Scientist: The target is the addiction module toxin RelE: MKKYKIYHSARFDGELAKFDLDFQRRVDKIEGQLVDNPYTGDPLNVKWFREKRIGKYRVYYLIYEDFSAVFMVGISEKKDQQRVINTIRLMFDFFKKEIGDLFDDKDIT

The starting minibinder is: MAELLSVEPIDDEVAVLAFRSRELNVRVFHVVSRRNLESKMVRVQLPNGSWVVFAPNGERIRQVPPNVSDELVEKMRRLAREVVEMVRRLR

Computed backbone of the complex, before any changes:
């Protein structure tokens, strides 16, 4: 079975840190599910951009199959969903660069 | 020794400081309140994708995935304390 590694964008870390530990633990549980199958979330127009629900909140992530990676990129309330989804869409190239920097040889060389 | 790589203002409330440790070959992501410079969270990430989250007081609060040695966790905890203290000194 293919396993995926979970990475966080800076935006996701910043947003997540505003929530209490109970919410953060629910995100951890979701991330554990995504390790095994990131396609369990609801697709947002393309199969590699998906959401999971936590109450009135949505967590958004991208799937990079070439890296076997899931990139957590945002959190919103349901009421702000379309605005945040559109912002993430505008940022697709930015996020790809951001996660690519995490894989750079610069940590080793 | 943590080397600062970037400071990203996320919104009016928080910023994320990214650091590198060449000695441990890790990245450190420190979320800080922009209003009062309170530390909110420190995530330390290994090249293999494993990471550990520390509270500002150094207490480990999350680890994904599990398999990180206690020795390495203690070194990562020292890095987390270092970056928290850097910001604390600015207050």
């Amino acid at each position: 079975m293919k396993k995926y590694k979970i990475y966080h964008s800076a935006r996701f870390d910043g947003e997540l840190a505003k929530f209490d530990l109970d919410f953060q633990r629910r995100v951890d549980k979701i991330e554990g599910q995504l390790v095994d199958n990131p396609y369990t979330g609801d697709p947002l127009n393309v199969k590699w951009f998906r959401e999971k629900r936590i109450g009135k909140y949505r967590v958004y992530y991208l799937i990079y199959e070439d890296f076997s990676a899931v990139f957590m990129v945002g959190i919103s309330e349901k009421k702000d969903q379309q605005r945040v989804i559109n912002t993430i869409r505008l940022m697709f190239d930015f996020f790809k660069k951001e996660i690519g920097d995490l894989f750079d040889d610069k940590d080793i060389t | 020794m943590a080397e600062l790589l970037s400071v990203e203002p996320i919104d009016d409330e928080v910023a994320v400081l990214a650091f590198r440790s060449r000695e441990l070959n890790v990245r450190v992501f420190h979320v800080v309140s922009r209003r009062n410079l309170e530390s909110k969270m420190v995530r330390v990430q290994l090249p293999n994708g494993s990471w550990v989250v520390f509270a500002p007081n150094g207490e480990r609060i999350r680890q994904v995935p599990p398999n990180v040695s206690d020795e390495l966790v203690e070194k990562m905890r020292r890095l987390a304390r270092e970056v928290v203290e850097m910001v604390r000194r600015l207050r």

All structures and binding effects here are computed predictions rather than measurements. What does W51M do in the binder?

Colleague: Predicted affinity rises. On the binder's fifth strand, Trp51 rests against target His8, whereas methionine lies along target Ile6, Tyr7 and His8, perhaps helped by its flexibility. Binder Arg43 also gains a hydrogen bond to the target's His8 backbone. W51M enters the working design.

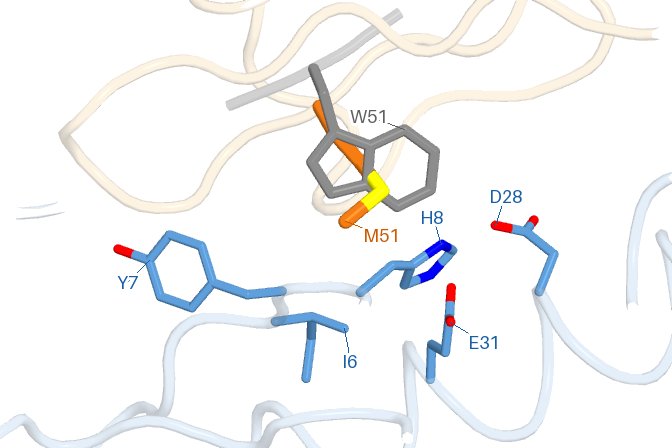
W51M near target Ile6, Tyr7 and His8, with the old side chain gray, the new one orange and target residues blue. Only one of the repeated predictions is pictured each time, with dashes for its possible hydrogen bonds; a bond that most other predictions lack is treated as absent in the text.

Scientist: What about V16Q, V31N, M51L and Q63H together?

Colleague: Predicted binding is far weaker, with no reliable bound arrangement. Binder Val16 had covered target Ala10, and Val31 had met target Asp13, Gly14 and Ala17. Burying polar amides against that helix may be costly, though this step isolates no single mutation.

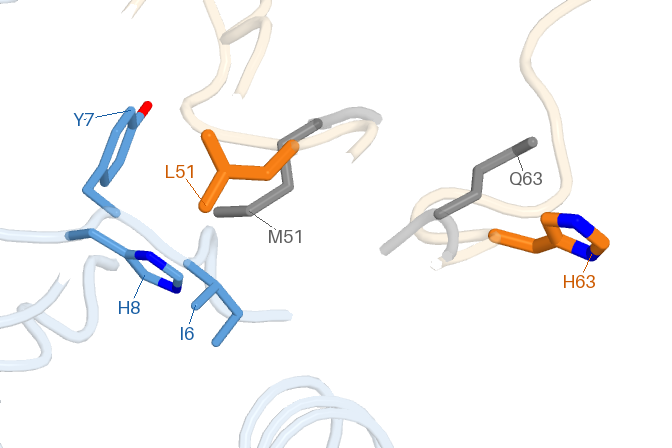
M51L and Q63H, overlaid on the working design's pose, with target Ile6, Tyr7 and His8.

Scientist: And I10Q, V14S, R20L and M41L?

Colleague: Predicted affinity falls sharply, and the binder's placement becomes uncertain. Its Ile10, Val14 and Met41 had lined the target helix between Ala10 and Lys18. Making the first two polar plausibly weakens that packing, while leucine's side chain cannot replace Arg20's hydrogen bond to the target's Asp107 backbone.

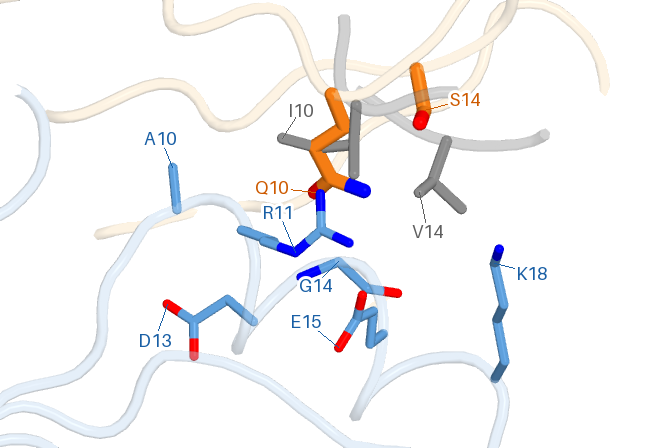
I10Q and V14S beside target Ala10, Arg11, Gly14 and Lys18.

Scientist: How does E8Q fare alone?

Colleague: Predicted binding is essentially unchanged. Glu8, on the binder's first strand, sits near the similarly negative target Glu98. Glutamine removes that charge but only grazes target Ala10, Phe94 and Glu98, suggesting the repulsion costs little. The working design keeps Glu8.

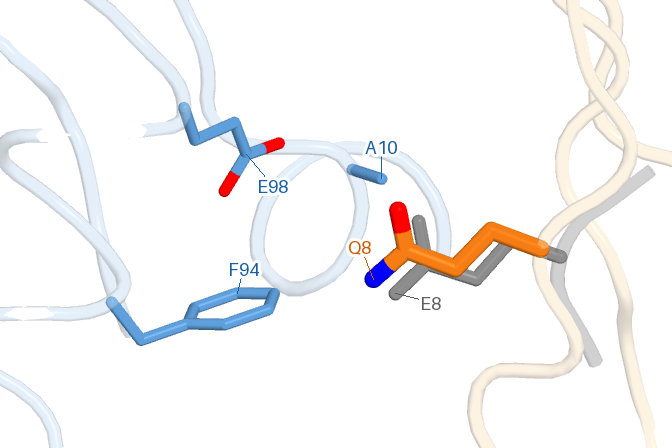
E8Q with target Ala10, Phe94 and Glu98.

Scientist: What happens with V14A, R20E and V64D?

Colleague: The modelled interface deteriorates badly, leaving no dependable pose. Alanine offers less surface where binder Val14 met target Gly14 and Lys18. The new acids could also be repelled, since binder position 20 lay beside target Asp107 and position 64 near target Glu31.

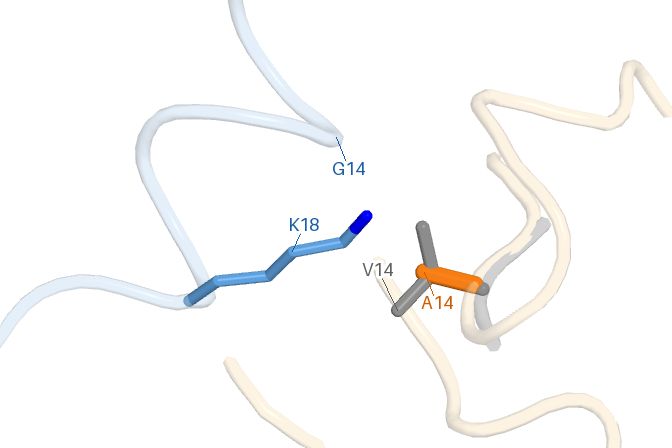
V14A, superimposed on the working design's pose, with target Gly14 and Lys18.

Scientist: Suppose the mutations are R20K, R22Q and V31K?

Colleague: There is a large fall in predicted affinity, and the new contacts cannot be assigned. Binder Arg20 and Arg22 had hydrogen-bonded to the target backbone at Asp107 and Thr109. Those bonds may suffer, and lysine brings a long, charged chain to binder Val31's spot against the helix.

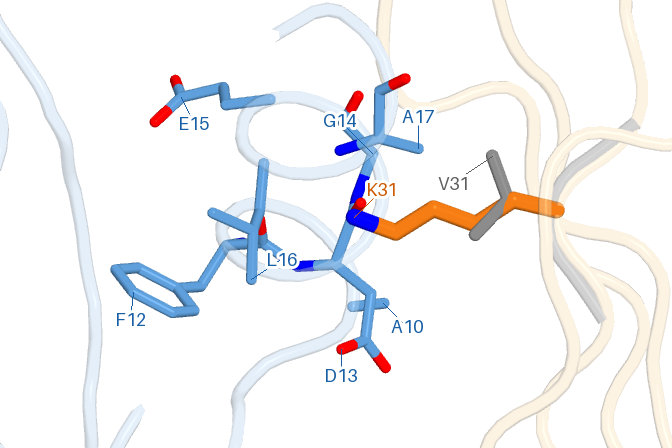
V31K, placed on the working design's pose, with target Asp13, Gly14 and Ala17.

Scientist: And V31R by itself?

Colleague: Predicted binding is much weaker, and this mutation alone leaves no convincing complex. Val31, on the binder's third strand, fits against target Asp13, Gly14 and Ala17. Glycine and alanine let the helix approach closely, probably leaving too little room for arginine despite the nearby acid.

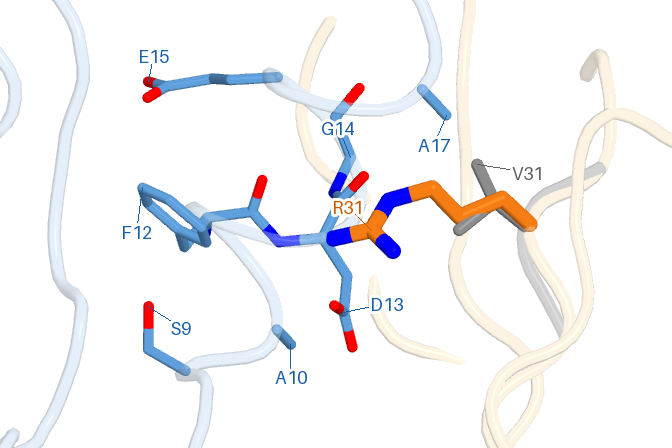
V31R, overlaid on the working design's pose, with target Asp13, Gly14 and Ala17.

Scientist: What comes of E8Q, N25G, M51W and V64S?

Colleague: The modelled interface improves, and all four join the working design. Binder Gln8 settles against target Ala10, and the restored Trp51 now meets target Asp28, while Gly25 and Ser64 make no lasting contact. Binder Gln45 gains a hydrogen bond to the target's Ile6 backbone, and the binder's Ile61 backbone gains one to target Arg25, though binder Arg43 loses its bond to target His8. Since E8Q alone was neutral and methionine previously beat tryptophan, the benefit seems to depend on context.

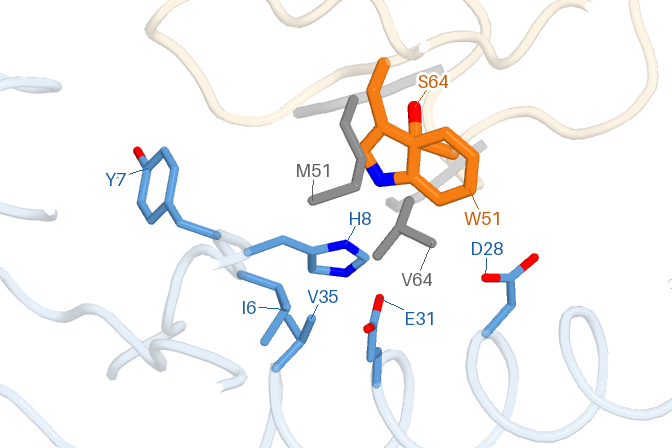
M51W and V64S with target Ile6, Tyr7, His8, Asp28, Glu31 and Val35.

Scientist: What does R20P do?

Colleague: Predicted affinity falls steeply. Proline still touches target Asp107 but loses arginine's salt bridge to it, and the backbone hydrogen bond from binder Pro47 to target Tyr7 disappears. Lacking a backbone amide hydrogen, proline may also distort the binder's second strand.

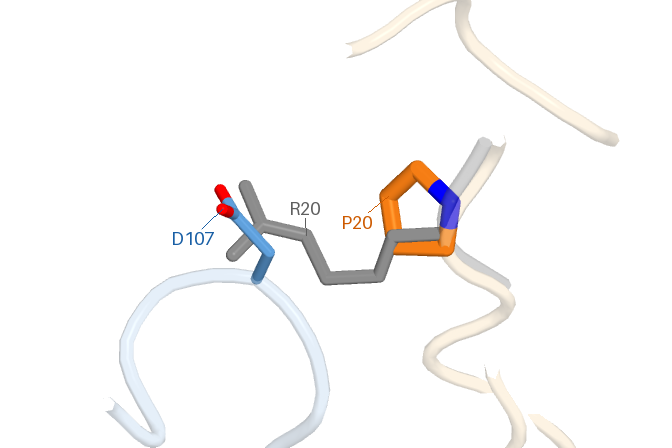
R20P beside target Asp107.

Scientist: How about V31L?

Colleague: The modelled interface deteriorates greatly. Leucine reaches target Asp13 but loses Gly14 and Ala17, and binder Val14 comes away from target Gly14 and Lys18. Even a slightly larger hydrophobic residue apparently props the surfaces apart, so size could explain the arginine result too.

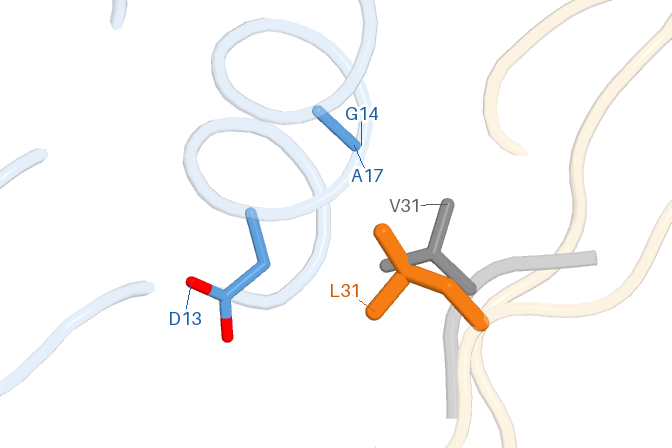
V31L with target Asp13, Gly14 and Ala17.

Scientist: And a step combining Q8R, R22V and R43K?

Colleague: Binding is predicted to be far weaker. Binder Arg8 gains a salt bridge to target Glu98, and Lys43 preserves the one to target Asp13. However, position 43 loses its packing against target His8, and binder Gln45 releases target Ile6 and Tyr7. Binder position 22 has no stable contact either way. Losing the target strand may outweigh the added charge pair.

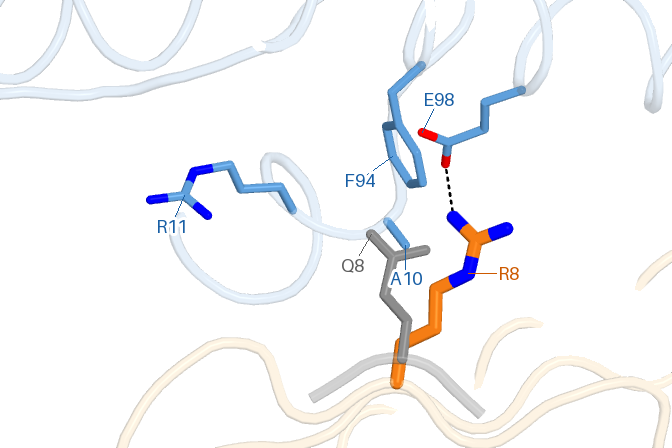
Q8R with target Ala10, Arg11, Phe94 and Glu98.

Scientist: What follows from Q8V, I10T and N48K?

Colleague: Predicted affinity falls a long way, with no trustworthy pose. Binder Gln8 and Ile10 had both met target Ala10, and threonine would shrink that nonpolar cover. Binder Asn48 had skimmed target Lys5, which could repel a lysine. Either explanation is tentative.

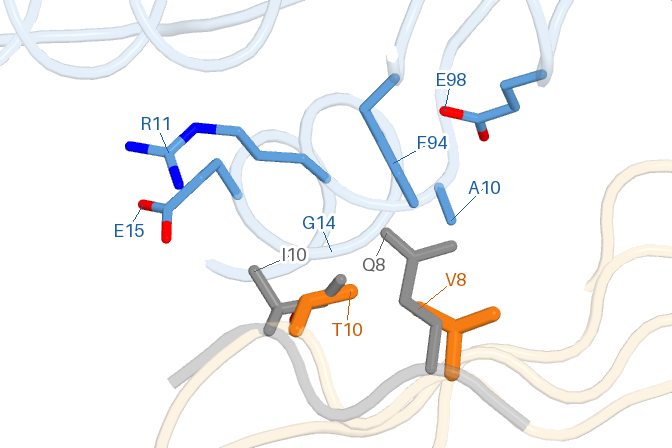
I10T and Q8V with target Ala10, Arg11, Phe94 and Glu98.

Scientist: What about V16Y, M41E and G49I?

Colleague: Much weaker binding is predicted, and no clear docking emerges. Tyrosine may crowd target Ala10, while glutamate puts a negative charge where binder Met41 lay against target Asp13 and Ala17. Isoleucine adds bulk near target Ile6 and Tyr7. Any of these could contribute.

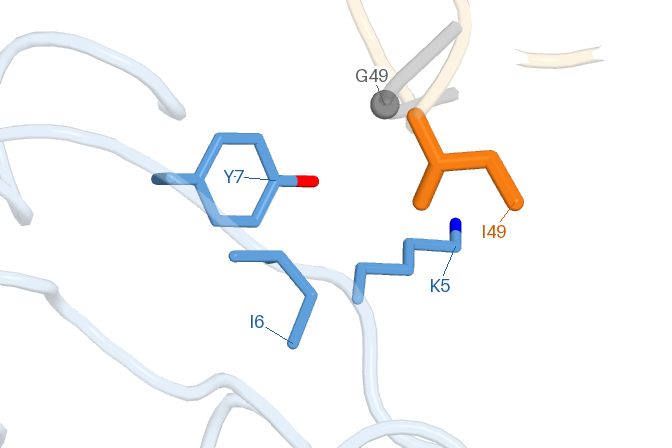
G49I, superimposed on the working design's pose, with target Lys5, Ile6 and Tyr7.

Scientist: How does I10N fare?

Colleague: The modelled interface deteriorates severely. In this binder loop, asparagine gains a hydrogen bond to the target's Arg11 backbone but gives up isoleucine's contact with target Ala10. Binder Asp11 also ends up near the negative target Glu15. Nonpolar packing seems worth more here, consistent with the steps containing I10Q and I10T.

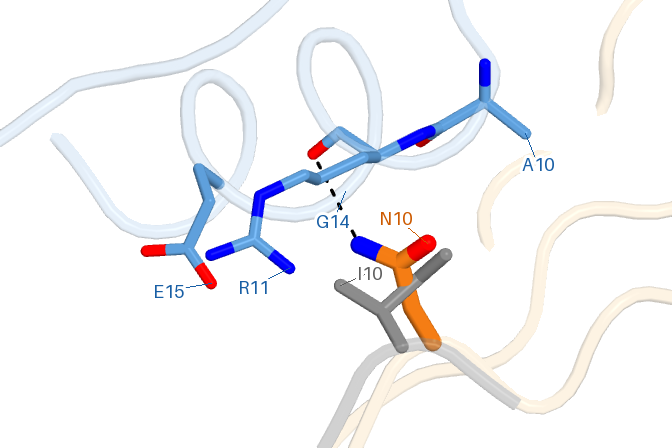
I10N with target Ala10, Arg11, Gly14 and Glu15.

Scientist: And G25N, R27Y and F29A?

Colleague: Predicted binding is stronger, so the working design takes all three mutations on its third strand. Tyr27 gives up arginine's hydrogen bond to the target's Asp101 backbone but lies against target Phe103 as well as Leu102. Ala29 loses phenylalanine's contact with target Leu102, and Asn25 just brushes target Phe103. Binder Pro47 also meets that phenylalanine, and binder Arg20 pairs with target Asp104, although binder Arg43 loses its salt bridge to target Asp13. The smaller alanine may make room for this packing, but the mutations' contributions cannot be separated.

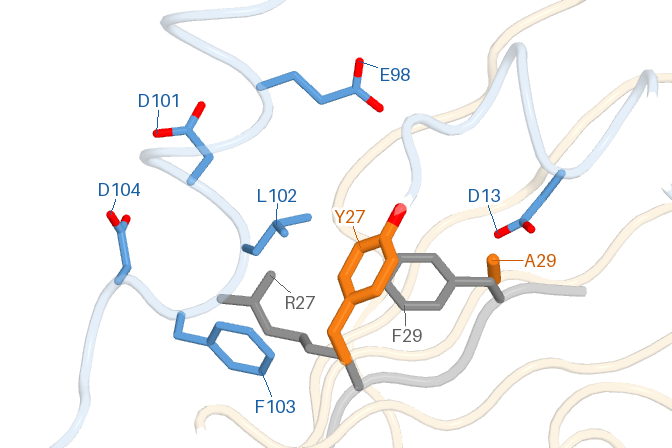
R27Y and F29A with target Asp13, Asp101, Leu102, Phe103 and Asp104.

Scientist: What do R20H, W51H and R62K do?

Colleague: Predicted affinity falls heavily, and the bound geometry is unresolved. Histidine, usually neutral, is unlikely to keep binder Arg20's salt bridge to target Asp104, and offers target Asp28 less surface than tryptophan. Lysine may not reproduce binder Arg62's simultaneous bonds to target Gln24 and Asp28.

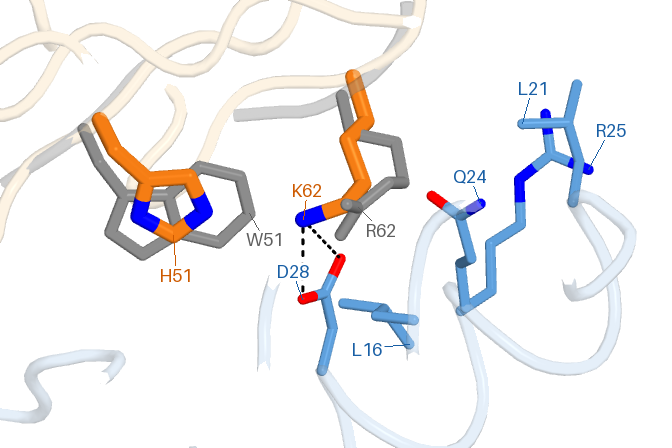
R62K and W51H with target Leu21, Gln24, Arg25 and Asp28.

Scientist: Which design comes out best overall?

Colleague: The working design carrying E8Q, R27Y, F29A and V64S relative to the start. Its predicted binding is far stronger than the starting design's, and its interface is confidently modelled: MAELLSVQPIDDEVAVLAFRSRELNVYVAHVVSRRNLESKMVRVQLPNGSWVVFAPNGERIRQSPPNVSDELVEKMRRLAREVVEMVRRLR

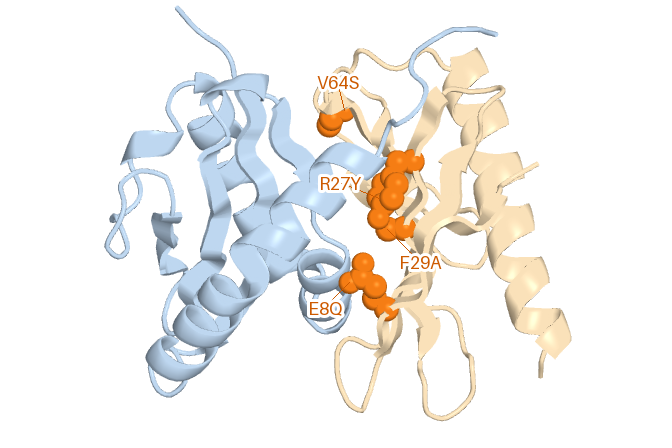
The whole final complex, with the target pale blue, the binder pale orange and side chains that differ from the start as orange spheres.

Scientist: So what does this target want from a binder?

Colleague: The predictions favor a close, nonpolar fit against the target helix from Ala10 to Lys18, supplied by binder Ile10, Val14, Val16, Val31 and Met41. Single mutations make the clearest case for compact valine at 31, hydrophobic isoleucine at 10, and arginine over proline at 20.

Around that core, the best model has binder Arg20 and Arg62 pairing with target Asp104 and Asp28, binder Arg43, Gln45 and Pro47 holding target Tyr7 and His8, and binder Trp51 against target Asp28. Aromatic binder Tyr27, alongside a small residue at 29, covers target Leu102 and Phe103, though its support comes from a combined step.

The predictions argue against bulk or charge at binder position 31, polar replacements in the core, proline in the second strand, and gaining a hydrogen bond or salt bridge at the expense of existing packing.